The target, a gamma-glutamylcyclotransferase from Flavobacteriaceae: MSLATNDSFWVFGYGSIIWDNSMFEPLKELDAKLIGAHREFNKKSIKSRGTKDKPGLALGLEYGGECVGKAFLINKSYWQDLKRREGGYIPIKTPNDKMKVVTSENKILTCTVFFTDQLSKNYVPENVSIEERAEIIRTAEIGENGNGRDYLKEINDFLEEKNVYDRRIKDLYSIVFQNK

The starting design, a 74-residue minibinder: GVASLTPEEKEQLKRLLVRMEQAKNYVPDDMELPNFDFDNDADFEALFDNPPPDETPEERQARIEKYRRIYRAL

Predicted starting complex, target first:
Amino acid sequence: MSLATNDSFWVFGYGSIIWDNSMFEPLKELDAKLIGAHREFNKKSIKSRGTKDKPGLALGLEYGGECVGKAFLINKSYWQDLKRREGGYIPIKTPNDKMKVVTSENKILTCTVFFTDQLSKNYVPENVSIEERAEIIRTAEIGENGNGRDYLKEINDFLEEKNVYDRRIKDLYSIVFQNK
Amino acid sequence: GVASLTPEEKEQLKRLLVRMEQAKNYVPDDMELPNFDFDNDADFEALFDNPPPDETPEERQARIEKYRRIYRAL
């Protein structure tokens, strides 16, 4: 069953698009969960939340686990704007062999997911420790959309509001904000 | 062969293979799913169509050639 029309499509948001999406004029939004991938700060941010000289980190995906977020129904006329905003990510159609997006009623959505481009020079691979990720966030220069600590706080606040335990985000938040 | 790759290049090969699997479900500009043949140079280069904003065309081409060499080690 399709929940989209010929002129619209669903996109899954797991980061800033959850709270910063008005430019796309979403037609609908649903609570949703991505099964098969988890959020991770695995992409260097060189403009939005850091600079070329002192980059920050942005959210992306790694395979495995799950990721609570939101699905947004967007007119196809915004596709190019969305791709431009999601530079350094690969748009992947779900469901597929590795991932699916489900609603709170356990319906599967045909949904676009933006996955971190692991071939990019800005990819931060899984062997980079949580302590190293925290140091990047703490030392980043302020970017065009603010500092990386605020970005981490925003996703942490969303997850707390939804009563979602995301251990990776919680642990990273603890290291960055609690001066440990 | 693959045995000639450095540990870093082997890790890059793993990422390339993941990216090639993702291509089966890639959403292109016309929003129709493509059918890729990565032995074809144009299809291989399409894996790199979403460069980061700070990458120059020359840097993008160098990155493509690096991954092509790694792929050809298979």

The site includes a target helix bearing Trp79 and Lys83, a strand running through Ile90, Pro91, Ile92 and Lys93, and a loop bearing Gln118, Leu119 and Lys121. Nothing here rests on binding measurements; every structure and outcome is predicted. Each step makes one or two swaps in the running best, and swapped residues always belong to the binder.

We begin with R15M + M31R. Arg15, in the first helix, rests against target Gln118, Tyr123 and Pro125, and loop residue Met31 against target Phe9, Lys76 and Trp79. Following these swaps, the target is predicted to be bound far worse than by the starting design. No reliable pose emerges. Arginine may suit the aromatic patch beside Lys76 poorly, but either swap could be responsible.

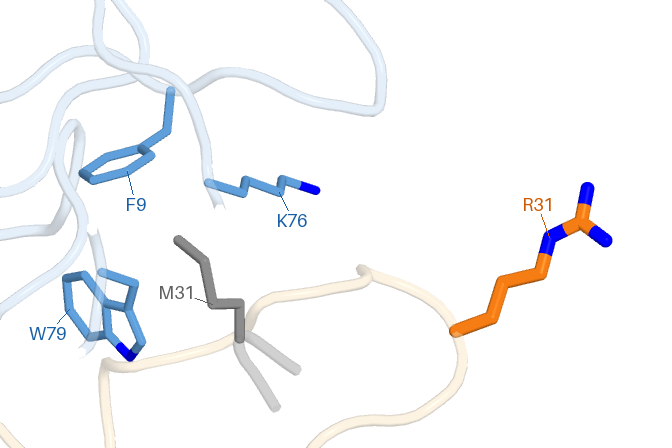
M31R laid onto the earlier pose near target Phe9, Lys76 and Trp79, with the old side chain gray, the new one orange and target residues blue. Each close-up shows one of several predicted models, with close polar atoms joined by dashes; the discussion ignores those that don't recur across predictions.

Next comes F48Q + Y67H. Phe48 and Tyr67, from the second and third helices, both contact target Leu119. Incorporating the pair is expected to reduce affinity sharply, and the model cannot place the binder with confidence. More polar side chains probably make a poorer cover for this leucine.

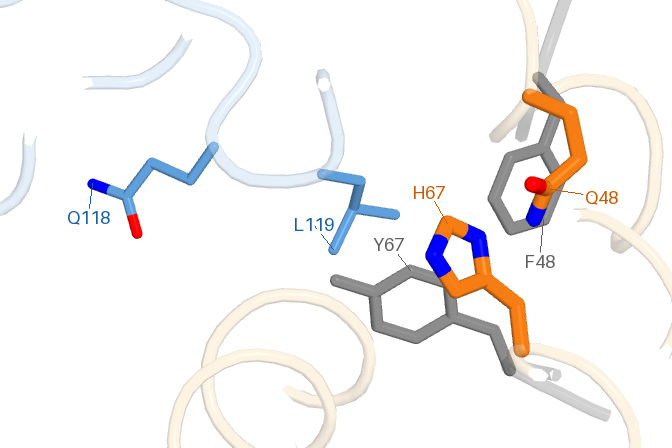
F48Q + Y67H laid onto the earlier pose beside target Gln118 and Leu119.

R15K changes Arg15 alone, beside target Gln118, Tyr123 and Pro125. Predicted binding is essentially unchanged, so the starting design stays. Lysine keeps the first two contacts, suggesting that another long, positive side chain can do the job.

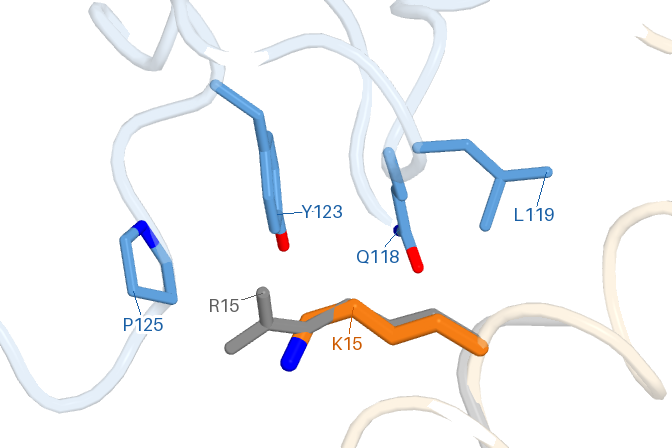
R15K with target Gln118, Leu119, Tyr123 and Pro125.

R63E reverses a charge in the third helix, where Arg63 hydrogen-bonds to the backbone of target Leu119. With this swap, modelled binding appears unaffected. Glutamate only grazes Leu119, so the hydrogen bond seems dispensable.

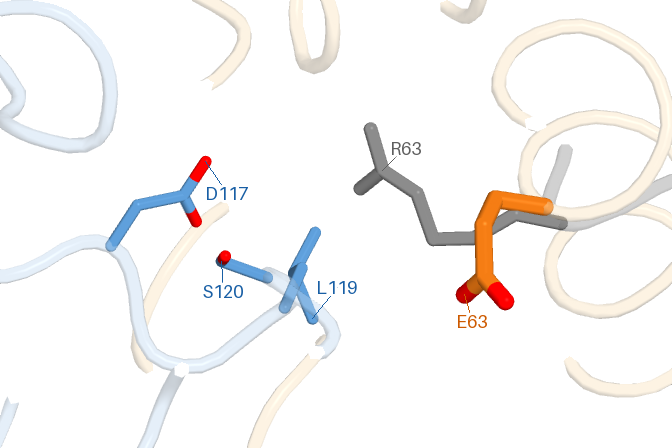
R63E with target Asp117, Leu119 and Ser120.

Now consider N25Y + V27I. Asn25, ending the first helix, touches target Asn96 and pairs backbones with Lys93. Loop residue Val27 pairs backbones with target Pro91 and also touches Trp79, Ile92 and Lys93. The target is predicted to be bound better, and this becomes the running best. Both backbone bonds survive, while Tyr25 reaches target Asp97 and Ile27 reaches Thr112. Larger side chains plausibly cover more surface, though we cannot divide the credit.

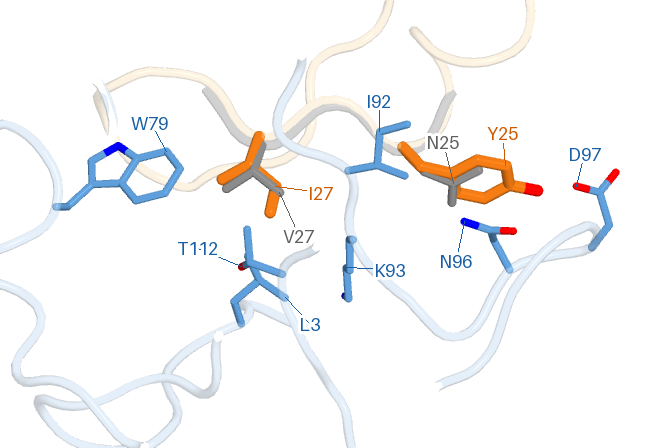
N25Y + V27I with target Trp79, Ile92, Lys93, Asn96, Asp97 and Thr112.

P53D + R63L replaces a loop proline that grazes target Ile46, along with the arginine bonded to target Leu119. Incorporating both is expected to boost affinity, and both carry forward. Asp53 lies against target Lys47, where a negative charge may help, and Leu63 makes only glancing contacts. Binder Asn50 and Pro52 also engage target Gly88, so a loop adjustment may contribute.

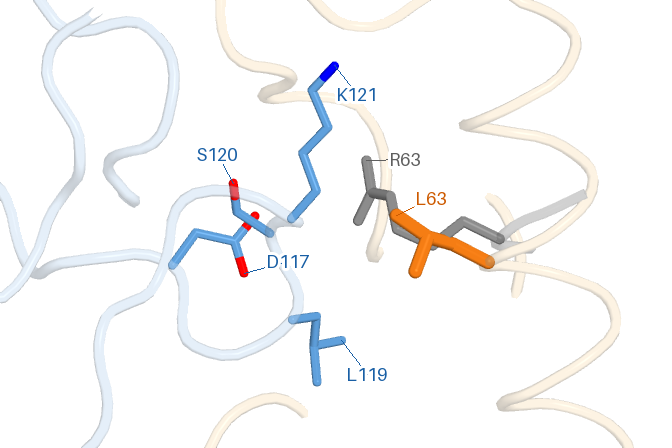
R63L with target Asp117, Leu119, Ser120 and Lys121.

Y67I changes the tyrosine lying against target Leu119. Computed binding comes out about the same, and the swap is not kept. Isoleucine preserves the contact, suggesting that nonpolar packing serves here without a ring.

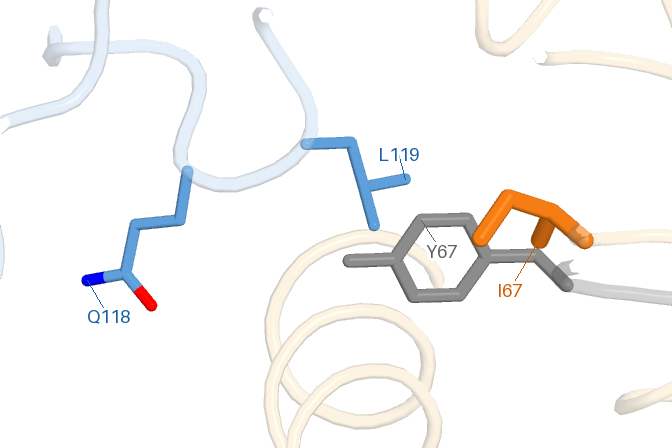
Y67I with target Gln118 and Leu119.

In R15S + P51L, Arg15 starts against target Gln118 and Tyr123, while loop residue Pro51 skims target Gly87 and Gly88. In the presence of these swaps, predicted binding appears diminished. Ser15 hydrogen-bonds to Gln118 but misses Tyr123, and Leu51 meets target Ser120. Binder Asp53 loses target Lys47, and binder Asp54 loses hydrogen bonds to target Lys121 and Asn122. Shorter reach or a disturbed loop could explain the decline.

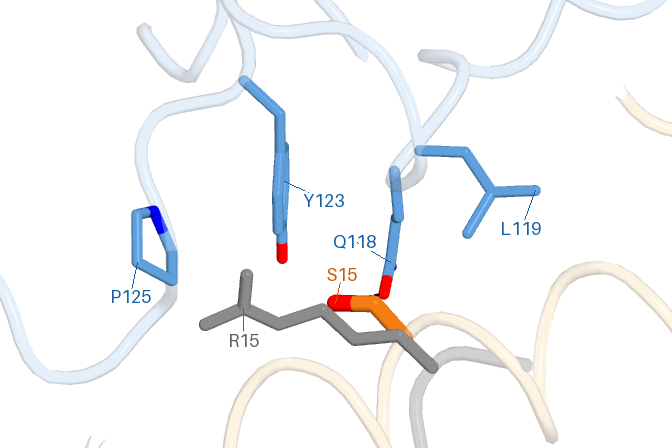
R15S with target Gln118, Leu119, Tyr123 and Pro125.

V18A trims a first-helix valine touching target Tyr63. The target should be bound about as well as by the running best, according to the prediction, so valine stays. Alanine makes no lasting contact, implying that this position contributes little.

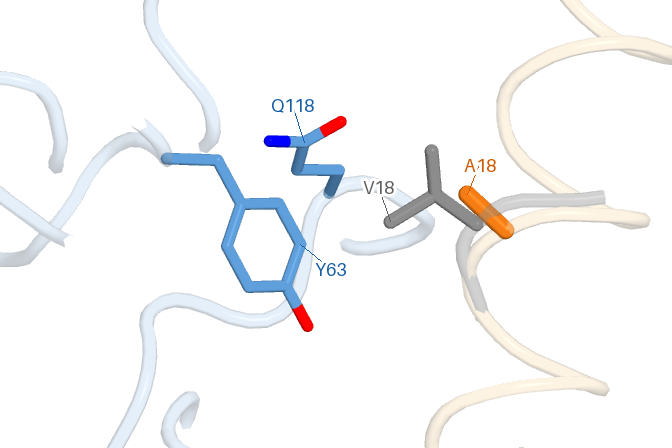
V18A with target Tyr63 and Gln118.

D54E + E59F alters two acidic residues that form salt bridges with target Lys121. Asp54, in the loop, also touches target Ile46 and hydrogen-bonds to Lys121 and Asn122; Glu59 sits in the third helix. Incorporating these swaps is predicted to reduce affinity greatly. No dependable pose remains. Phenylalanine removes one charge and glutamate extends the other, and either could upset the arrangement around the lysine.

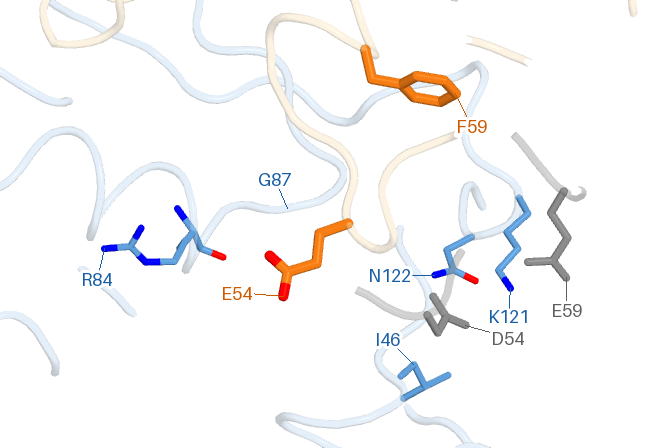
D54E + E59F laid onto the earlier pose near target Ile46, Lys121 and Asn122.

L16G + E21A changes the first helix, where Leu16 now only brushes target Leu119 and Glu21 sits near the like-charged target Asp97. Computed binding is greatly reduced, with no trustworthy pose. The contacts do not explain this. Glycine may destabilize the helix or the binder's core, masking any relief from repulsion.

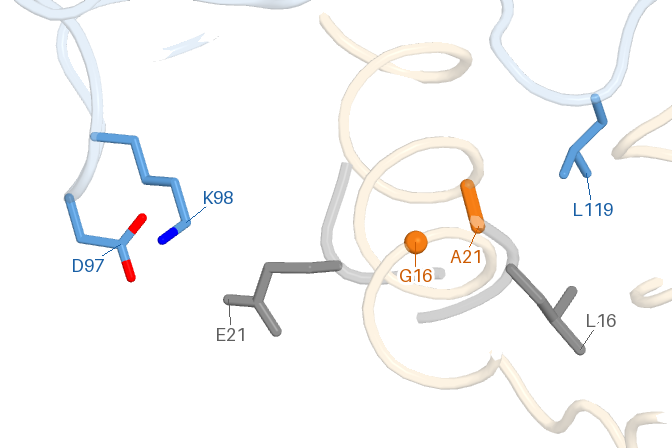
L16G + E21A laid onto the earlier pose near target Asp97, Lys98 and Leu119.

L33A + L63H replaces a loop leucine resting on target Lys93 and a helical one grazing target Leu119 and Lys121. Modelled binding appears unaffected, and neither swap is kept. Ala33 loses its contact, while His63 hydrogen-bonds to the Leu119 backbone. The effects may be small or may cancel.

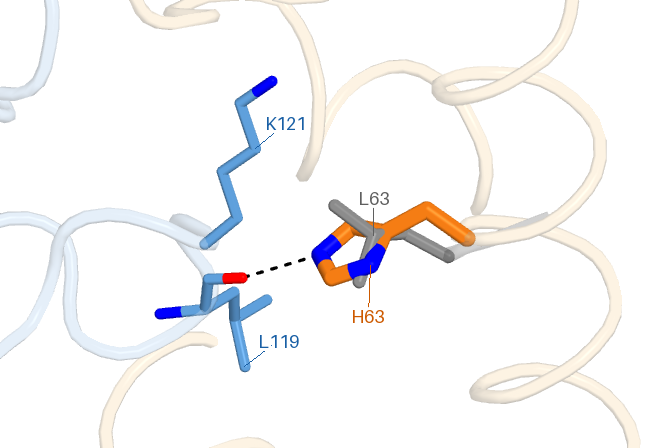
L63H with target Leu119 and Lys121.

L33V changes only the leucine against target Lys93. Following this swap, the target is predicted to be bound better, giving a new running best. Valine makes only light contact with Lys93, but binder Tyr25 gains a hydrogen bond to target Asp97. That bond also appeared in steps that brought no improvement, so the contacts leave the gain unexplained.

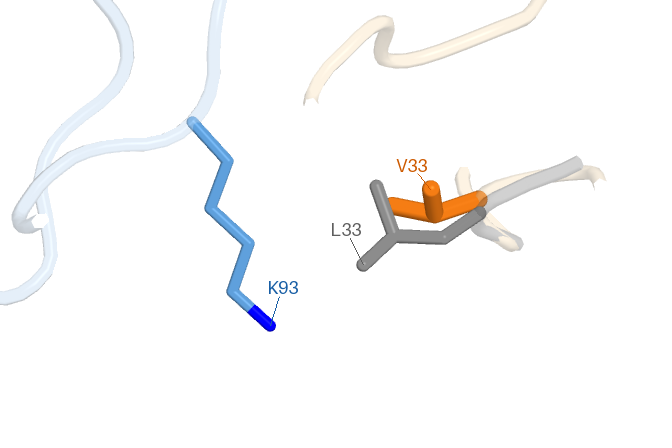
L33V with target Lys93.

R19Y puts a ring in the first helix, where Arg19 lies across target Ile90 and Leu119. Incorporating it is expected to reduce affinity. Tyrosine keeps both contacts, yet binder Asp54 loses its bonds to target Lys121, and binder Tyr25 its bond to target Asp97. The stiffer side chain may shift the binder's seating.

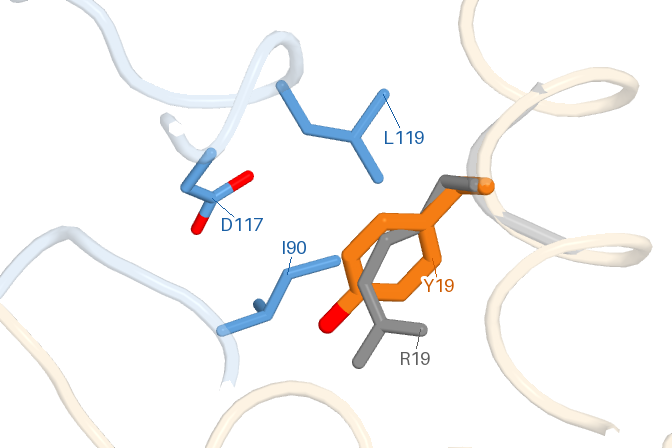
R19Y with target Ile90, Asp117 and Leu119.

P52A replaces the loop proline resting on target Gly88. Predicted binding is reduced. Alanine only skims target Gly88, Ser120 and Asn122, so proline's ring probably supplies both packing and a useful constraint on the loop.

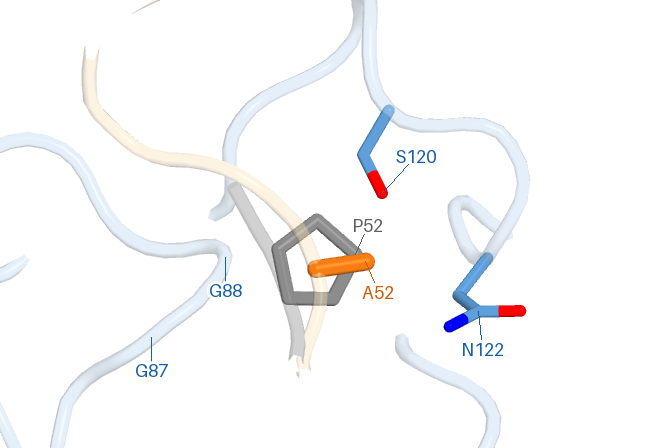
P52A with target Gly87, Gly88, Ser120 and Asn122.

M31D + L63F changes the methionine against target Phe9, Lys76 and Trp79, and the leucine skimming target Leu119 and Lys121. With both present, computed binding appears diminished. Asp31 holds no steady contact, while Phe63 leans on Lys121. Lost nonpolar packing at position 31 is a plausible cause, though neither swap is tested alone.

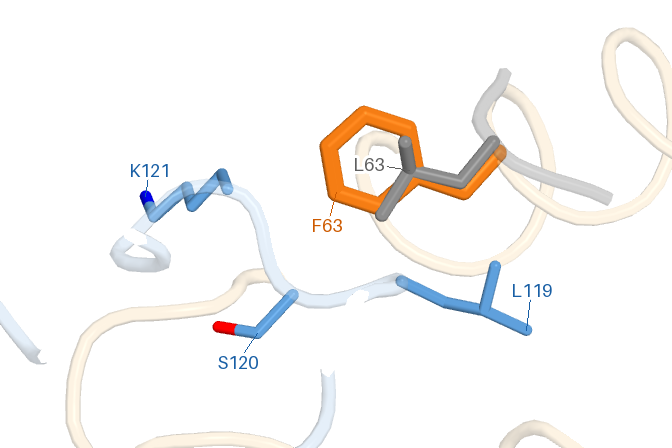
L63F with target Leu119, Ser120 and Lys121.

P28G replaces a loop proline whose backbone hydrogen-bonds to target Trp79. The target is predicted to be bound better than by the running best, and glycine carries forward. The bond persists, and binder Asp29 gains a backbone hydrogen bond to target Gln80. Added flexibility may let the loop settle against the target helix.

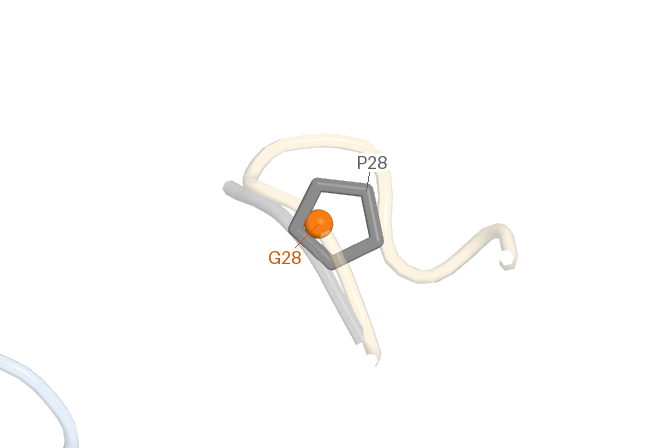
P28G, with no target residue close enough to be drawn.

In V18A + I27K, Val18 starts in light contact with target Tyr63 and Gln118. Ile27 nestles among target Trp79, Pro91, Ile92, Lys93 and Thr112. Incorporating the pair is expected to reduce affinity. Ala18 loses touch, and Lys27 keeps the backbone bond to Pro91 but loses Ile92. Since V18A alone was neutral earlier, the likelier cause is a charge in a largely nonpolar site.

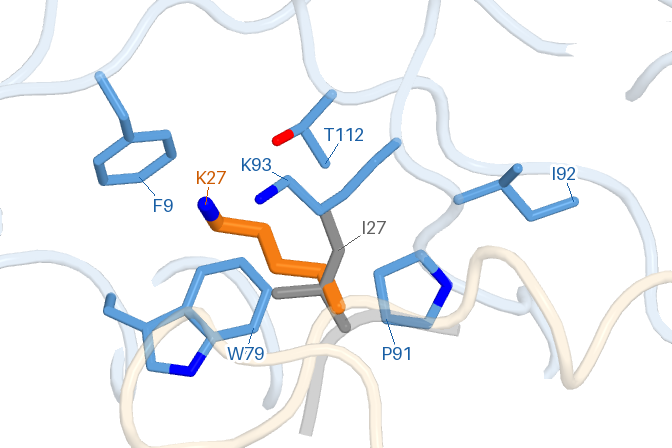
I27K with target Phe9, Trp79, Pro91, Ile92, Lys93 and Thr112.

The best design overall carries N25Y + V27I + P28G + L33V + P53D + R63L. It is predicted to bind far better than the starting design, with a confidently modelled interface.

Its sequence: GVASLTPEEKEQLKRLLVRMEQAKYYIGDDMEVPNFDFDNDADFEALFDNPPDDETPEERQALIEKYRRIYRAL

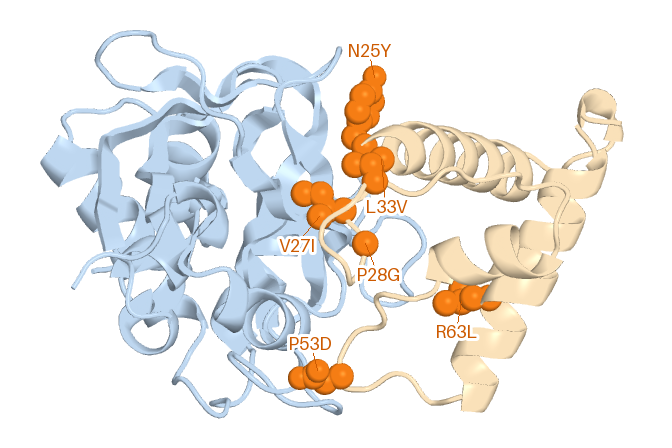
The whole final complex, with the target pale blue, the binder pale orange and side chains that differ from the start as orange spheres.

What does this target want? Along its strand, the predictions favor backbone pairing from binder positions 25 and 27, with tyrosine and isoleucine as the preferred combination. Glycine suits position 28 and valine position 33. Methionine at 31 covers target Phe9 and Trp79, and both variants with a charge there fare worse, although each includes a second swap.

Around target Leu119, the predictions favor nonpolar packing from binder Phe48 and from tyrosine or isoleucine at 67, with arginine at 19 and a long, positive side chain at 15. Near target Lys121, they favor keeping binder Asp54 and Glu59, along with Pro52 and the Asp53 that arrived with Leu63. Binder positions 18 and 63 appear comparatively tolerant. The changes to avoid are tyrosine at 19, alanine at 52 and, on the less direct evidence of paired swaps, charges at 27 or 31, polar replacements around target Leu119, disturbance of the acidic pair and glycine at 16.